The starting design is a helical minibinder of 63 residues, and its target is a ferredoxin from Alteromonadales.

Target sequence: MPVVKLNRSGLQVSLANNCTLSELDNAEQSELMFGCRAAACGSCAIKVVDGLENLSPKKSSENHLLDMLCMNDDTHRLACQCKLFGDITIEALE

Starting design: SRRRMLIAIMAKYAKKLEEAPEEEFDRIKEEAKRELKSMLGMSDEAAERFADHAVDTIREERQ

Folding the sequences together gives this model.
Amino acid sequence: MPVVKLNRSGLQVSLANNCTLSELDNAEQSELMFGCRAAACGSCAIKVVDGLENLSPKKSSENHLLDMLCMNDDTHRLACQCKLFGDITIEALE
Amino acid sequence: SRRRMLIAIMAKYAKKLEEAPEEEFDRIKEEAKRELKSMLGMSDEAAERFADHAVDTIREERQ
Repeated sequence: MPVVKLNRSGLQVSLANNCTLSELDNAEQSELMFGCRAAACGSCAIKVVDGLENLSPKKSSENHLLDMLCMNDDTHRLACQCKLFGDITIEALE
Repeated sequence: SRRRMLIAIMAKYAKKLEEAPEEEFDRIKEEAKRELKSMLGMSDEAAERFADHAVDTIREERQ
């Protein structure tokens, strides 16, 4: 099972392959916040510290919002729009 | 921070759009623009882009 490591705390959460990272809202963690879950708001924005290749590619609405938020490099994602296929290390935005 | 406030405002209005009938969307969009401009000093053009994005995205989710 893929493991998500939260870089600041070191907390690790095992999630199913091909799940959406919004499943972290069901885990015992307090670092990531989820709002609209539709790429409309940016509440679930994260920085990918390691394992970027293990996430599904950005789609257009995610790209558009991240561009408007000035987070348009490859390391910034909206967690609610990410499917997980391997181990990853992430941080919530501060 | 300004980014966090922007995200909080967008989350508030995304939720309002999710809960509203489509005929309310224009009113909610204008509310979002006003709050973005007043709270963040955003230009009308930038506020419209954020508000349009929220409306377009929520409308697509309903389809």

The binder meets the target with its first and third helices. From helix 1, Ile7, Met10 and Ala11 lie against the target loop at Cys41 to Ser43, Leu6 and Ile7 touch target Leu69, and Arg3 and Arg4 reach target Met71 and the target's C-terminus, respectively. From helix 3, Phe50 and His53 cover the target helix around Leu65 and Met68, while His53, Thr57 and Glu61 follow the target loop along Ala38 to Ala40.

All structures and binding effects described here come from computation, not measurement. Each mutant is built on, and compared with, the best design so far, called the working design.

## Mutant 1: p.Phe50Asn

When p.Phe50Asn is evaluated for its effect on binding, the prediction is strongly unfavorable. Phe50, on binder helix 3, spans target Leu65, Met68 and Leu69, whereas asparagine reaches only Met68. Binder His53 also loses target Ala40. A small polar amide is probably a poor cover for this hydrophobic patch, and a new hydrogen bond from binder Arg3 to the Leu69 backbone does not compensate.

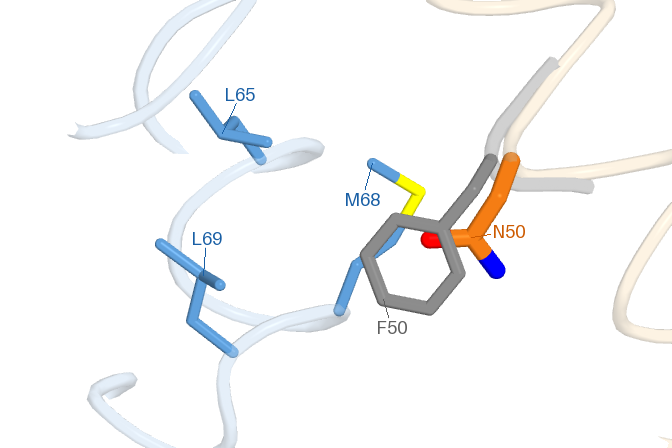
The p.Phe50Asn site, with the old side chain in gray, the new one in orange, and target Leu65, Met68 and Leu69 in blue. Dashes in these pictures mark polar contacts in a single prediction; the discussion ignores those that don't recur across predictions.

## Mutant 2: p.Thr57Tyr

The substitution p.Thr57Tyr is predicted to weaken binding greatly. Threonine at this helix 3 position fits against target Ala38 and Ala40, but the tyrosine cannot be placed reliably. Its ring may be too large for a site so close to the loop, although there are no dependable new contacts to confirm this.

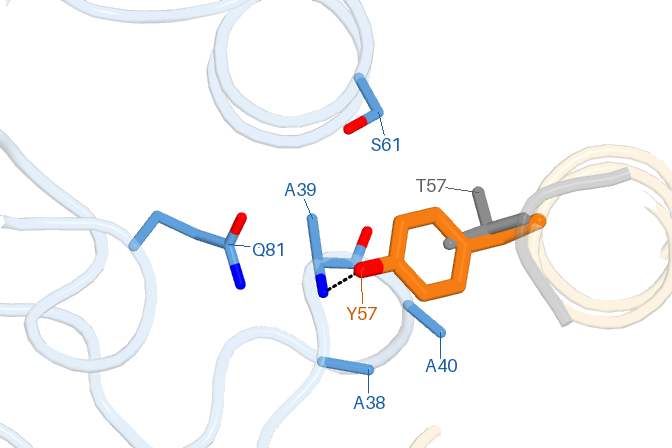
The p.Thr57Tyr site with target Ala38, Ala39, Ala40, Ser61 and Gln81.

## Mutant 3: p.Glu61His

Set against the working design, p.Glu61His is predicted to outperform it. Near the end of helix 3, glutamate and histidine both rest on target Ala38, so the contacts do not explain the gain. One possibility is that a largely neutral side chain is easier to hold against alanine than a carboxylate, which prefers water. His61 is carried forward.

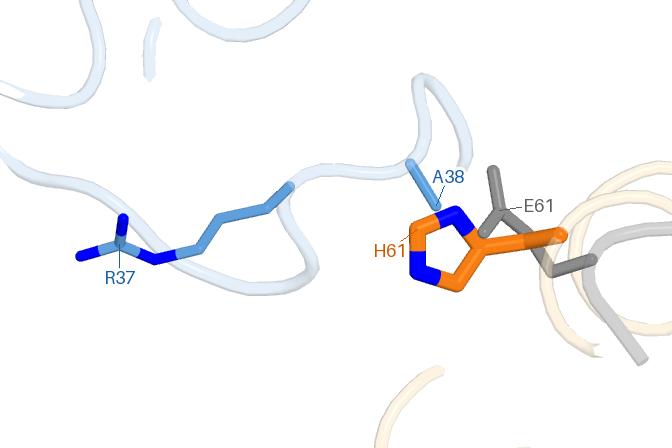
The p.Glu61His substitution beside target Arg37 and Ala38.

## Mutant 4: p.Met10Phe

There is reason to expect that p.Met10Phe makes binding weaker. Met10, on binder helix 1, touches target Cys41, and phenylalanine extends this contact to Leu65 and Leu69. On binder helix 3, however, His53 loses target Ala40, and Thr57 loses both Ala38 and Ala40. The rigid ring appears to gain its own contacts at the expense of the neighboring helix, and Met10 is retained.

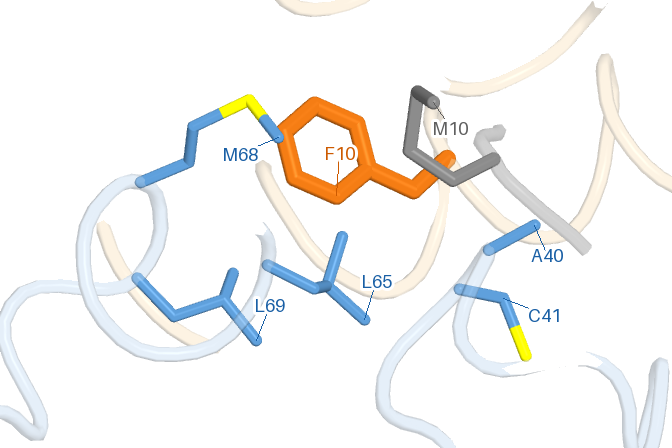
The p.Met10Phe site with target Ala40, Cys41, Leu65, Met68 and Leu69.

## Mutant 5: p.Glu18Gln

In the p.Glu18Gln mutant, predicted recognition of the target is improved over the working design. The glutamate on helix 1 has no lasting contact with the target, while glutamine lies against target Cys36 and hydrogen bonds to its backbone. An amide is about the size of a carboxylate but is uncharged and can donate a hydrogen bond, which plausibly accounts for the gain. Gln18 joins His61 in the working design.

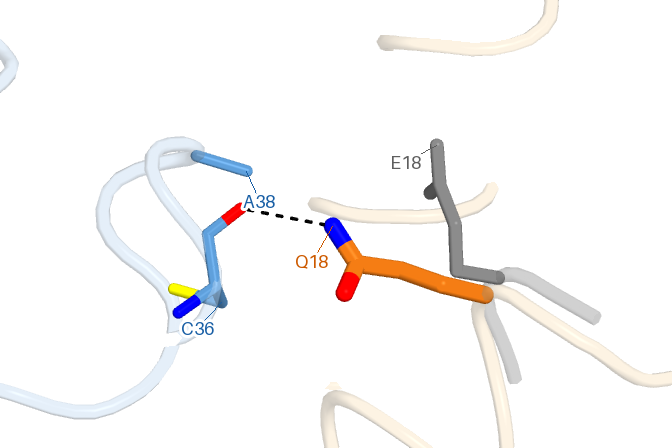
The p.Glu18Gln substitution near target Cys36 and Ala38.

## Mutant 6: p.Ile7Met + p.Arg49Phe

For p.Ile7Met + p.Arg49Phe, the computed effect on binding is highly unfavorable. Binder Ile7 bridges target Gly42, Ser43 and Leu69, but methionine keeps only Gly42. On helix 3, phenylalanine settles against target Met68, which the arginine only grazed. The lost packing at position 7 is a likely cause, though the effects of the two substitutions cannot be separated here. Neither is kept.

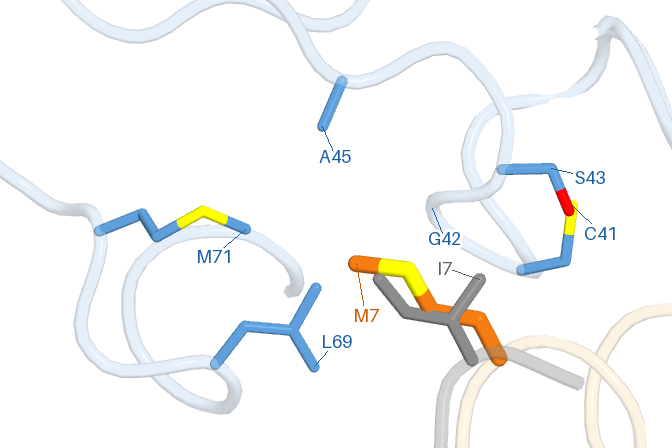
The p.Ile7Met site with target residues including Gly42, Ser43 and Leu69.

## Mutant 7: p.His53Trp + p.His61Val

Together, p.His53Trp + p.His61Val are predicted to leave binding essentially unchanged. Tryptophan preserves the hydrogen bond from binder position 53 to the backbone of target Ala39, along with contacts to Ala40, Ser61, His64, Leu65 and Met68. Valine still touches target Ala38, although binder Phe50 loses target Leu69. The largely conserved interface fits the outcome, but opposing effects could also cancel. Both histidines stay.

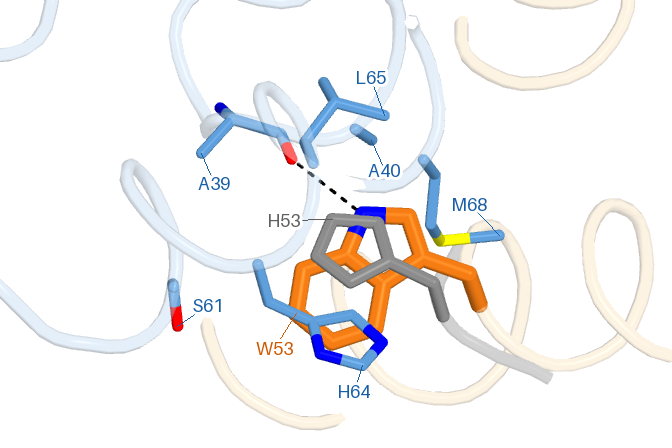
The p.His53Trp substitution among target Ala39, Ala40, Ser61, His64, Leu65 and Met68.

## Mutant 8: p.Ala8Ser

In predicted binding, p.Ala8Ser roughly matches the working design. Neither alanine nor serine at this helix 1 position makes a persistent contact with the target, so the added hydroxyl presumably has little to gain or disturb. The substitution is not adopted.

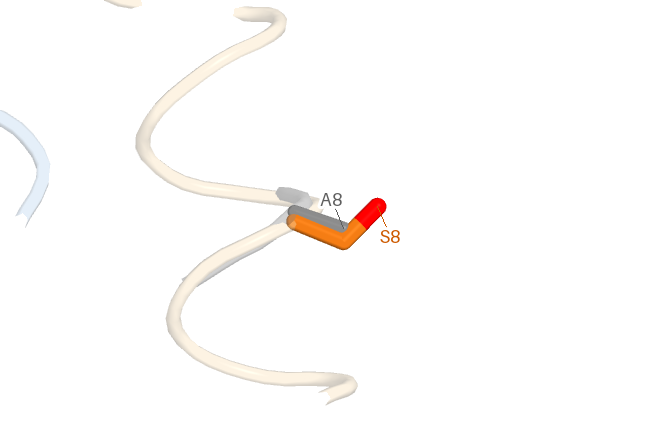
The p.Ala8Ser site, with no target residue near enough to be shown.

## Mutant 9: p.Ala14Gln

The substitution p.Ala14Gln is expected to make binding much weaker. Ala14, on binder helix 1, lightly brushes target Cys36, Ala40 and Cys41. Glutamine presses on Cys36 and Ala40, while binder Gln18 loses its packing against the former and binder Ile58 against the latter. The longer side chain seems to crowd out its neighbors, suggesting that alanine is useful here because it is small. Ala14 remains.

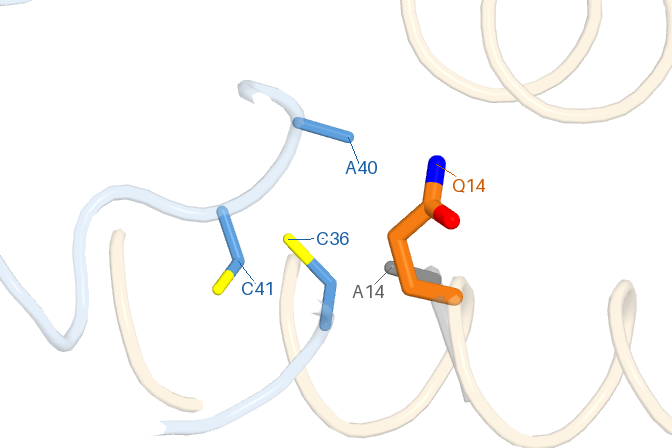
The p.Ala14Gln substitution with target Cys36, Ala40 and Cys41.

## Mutant 10: p.His61Phe

With p.His61Phe, modelled recognition of the target is about equal to that of the working design. Phenylalanine rests on target Ala38 just as histidine does. This suggests that the earlier gain at binder position 61 owes more to removing glutamate than to any special property of histidine. The working design keeps His61.

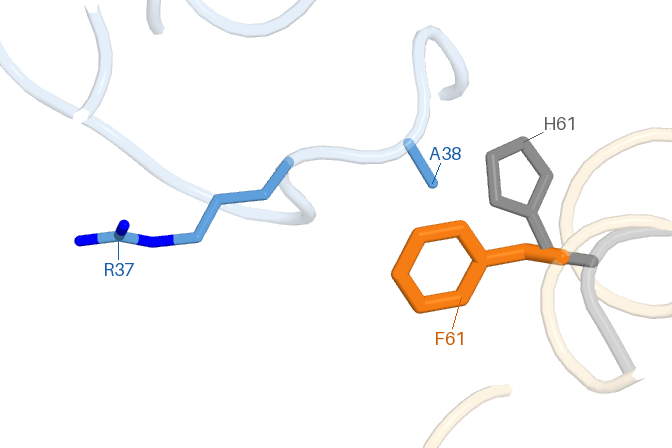
The p.His61Phe site beside target Arg37 and Ala38.

## Mutant 11: p.Ile7Gln

Evaluated for its effect on binding, p.Ile7Gln receives an unfavorable prediction. Glutamine stays against target Gly42 and Ser43 and adds a hydrogen bond to the Gly42 backbone, but gives up Leu69. Binder Arg3 gains a hydrogen bond to the backbone of target Glu94, and packing against target Cys36 passes from binder Gln18 to Ala14. The new polar contacts apparently cannot replace the hydrophobic bridge to Leu69, which methionine also lacks. Ile7 is retained.

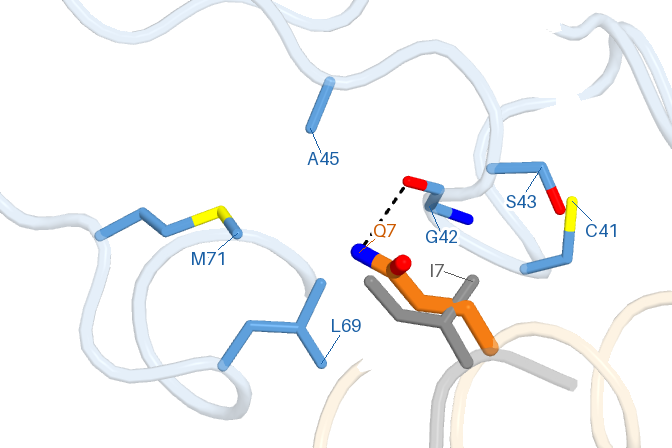
The p.Ile7Gln site with target residues including Gly42, Ser43 and Leu69.

## Mutant 12: p.Arg4Tyr

By computation, p.Arg4Tyr leaves binding about where it was. In the working design, this arginine near the start of helix 1 lies against target Glu94. Tyrosine keeps that contact and hydrogen bonds to the backbone of Leu93 and Glu94, while binder Ala14 closes on target Cys36. Bonds to a chain terminus may be too exposed to add much, and Arg4 stays.

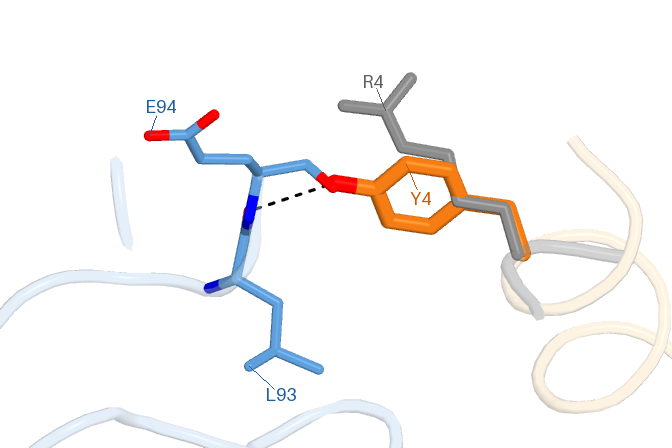
The p.Arg4Tyr substitution next to target Leu93 and Glu94.

## Mutant 13: p.Ala11Leu

Compared with the working design, p.Ala11Leu is predicted to bind about equally well. Leucine preserves the contact between helix 1 and target Cys41 and also reaches Gly35. There seems to be room for a longer side chain, but the added contact brings no clear benefit, and it is not carried forward.

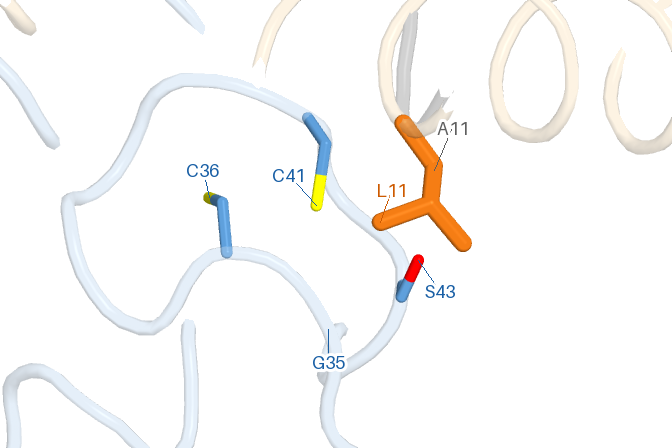
The p.Ala11Leu site with target Gly35, Cys36, Cys41 and Ser43.

## Mutant 14: p.Ala11Ile

The expectation for p.Ala11Ile is weaker binding. Isoleucine keeps target Cys41 and adds Ser43, and binder Lys15 now touches target Gly35, so the contacts alone do not account for the decline. Because leucine is tolerated, shape is a likelier cause than size: isoleucine branches at the beta carbon and places its bulk close to the helix backbone. Ala11 is kept.

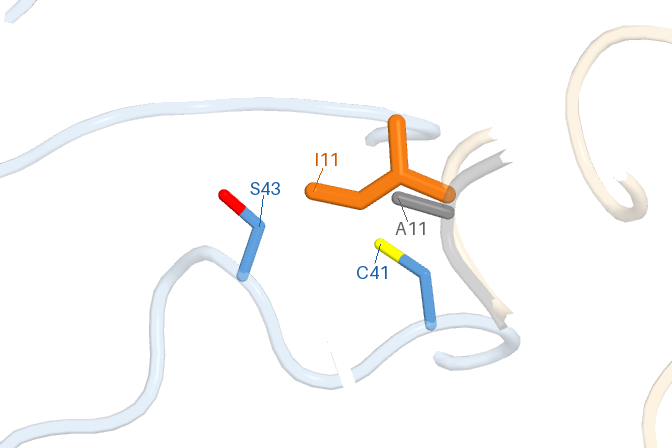
The p.Ala11Ile substitution beside target Cys41 and Ser43.

## Mutant 15: p.Arg3Gly

In the p.Arg3Gly mutant, computed recognition of the target is on a par with the working design. Removing this side chain from the start of helix 1 ends its contact with target Met71, while binder Ala14 gains one with target Cys36. The Met71 contact probably contributes little. The working design is unchanged.

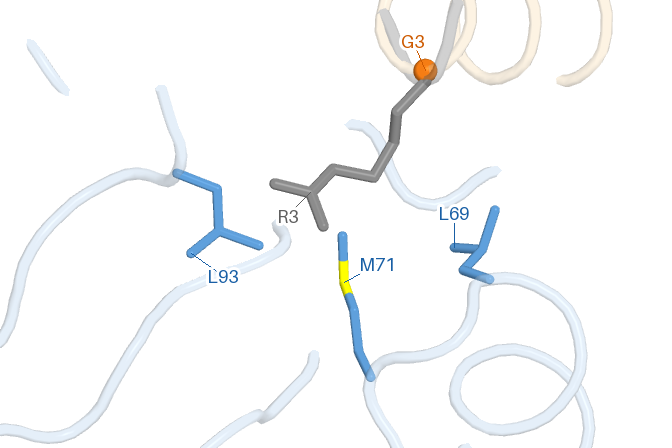
The p.Arg3Gly site with target Leu69, Met71 and Leu93.

## Mutant 16: p.Leu6Ile + p.Thr57Ala

When p.Leu6Ile + p.Thr57Ala is evaluated for binding, the prediction is favorable. On helix 1, isoleucine maintains the contact with target Leu69, and binder Arg3 gains a hydrogen bond to that residue's backbone. On helix 3, alanine keeps target Ala40 but releases Ala38. A smaller residue at position 57 may sit more easily against the loop, consistent with the tyrosine result, but neither substitution is tested alone and neither can take the credit. Both enter the working design.

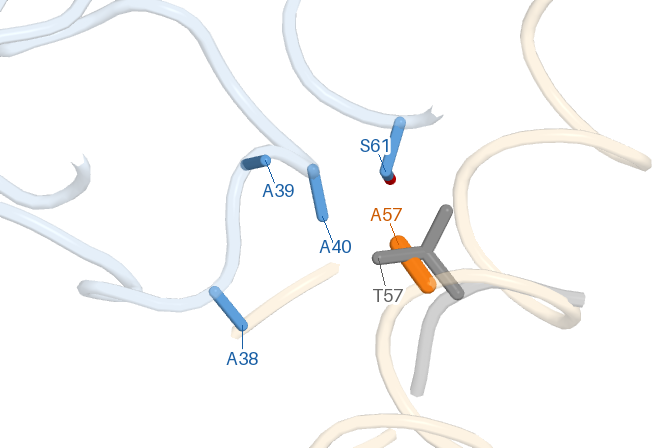
The p.Thr57Ala site with target Ala38, Ala39, Ala40 and Ser61.

## Mutant 17: p.Arg3Ile

In modelled binding, p.Arg3Ile stands about level with the working design. Binder Arg3 touches target Met71 and hydrogen bonds to the Leu69 backbone, whereas isoleucine merely skims Leu69. A new hydrogen bond between binder Glu60 and target Ser61 may offset the loss, but the glycine result also suggests that position 3 matters little. Arg3 is left in place.

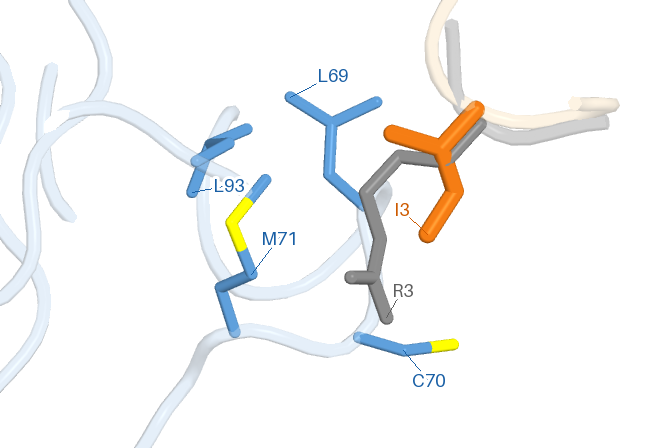
The p.Arg3Ile substitution near target Leu69, Cys70, Met71 and Leu93.

## The final design and what the target favors

The best design overall is mutant 16, which carries p.Leu6Ile + p.Glu18Gln + p.Thr57Ala + p.Glu61His. It is predicted to bind far better than the starting design, and its interface is modelled with confidence.

Final design: SRRRMIIAIMAKYAKKLQEAPEEEFDRIKEEAKRELKSMLGMSDEAAERFADHAVDAIREHRQ

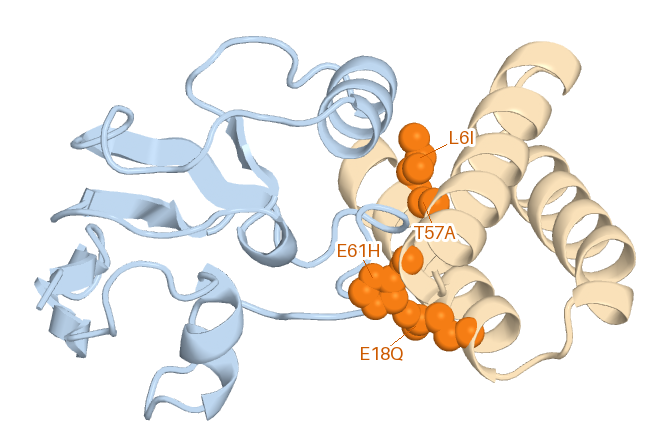
The final complex, with the target in pale blue, the binder in pale orange, and side chains that differ from the starting design as orange spheres.

The predictions favor hydrophobic cover for the target helix at Leu65, Met68 and Leu69. Binder Phe50 supplies an aromatic face, Ile6 adjoins it on target Leu69, and Ile7 links that leucine to the loop at Gly42 and Ser43. Polar amides at binder positions 7 and 50 are disfavored. Binder His53 also joins helix to loop through its hydrogen bond to target Ala39, an arrangement that tryptophan can reproduce.

Along the target loop from Cys36 to Cys41, the predictions favor uncharged side chains that fit without crowding. On the binder, this means glutamine at 18 for the backbone hydrogen bond, histidine or phenylalanine in place of glutamate at 61, flexible methionine at 10, and small residues at 14 and 57. Positions 3, 4 and 8 tolerate the changes tried but gain nothing from them. The choices to avoid near the loop are phenylalanine at 10, isoleucine at 11 and, above all, bulk at 14 or 57.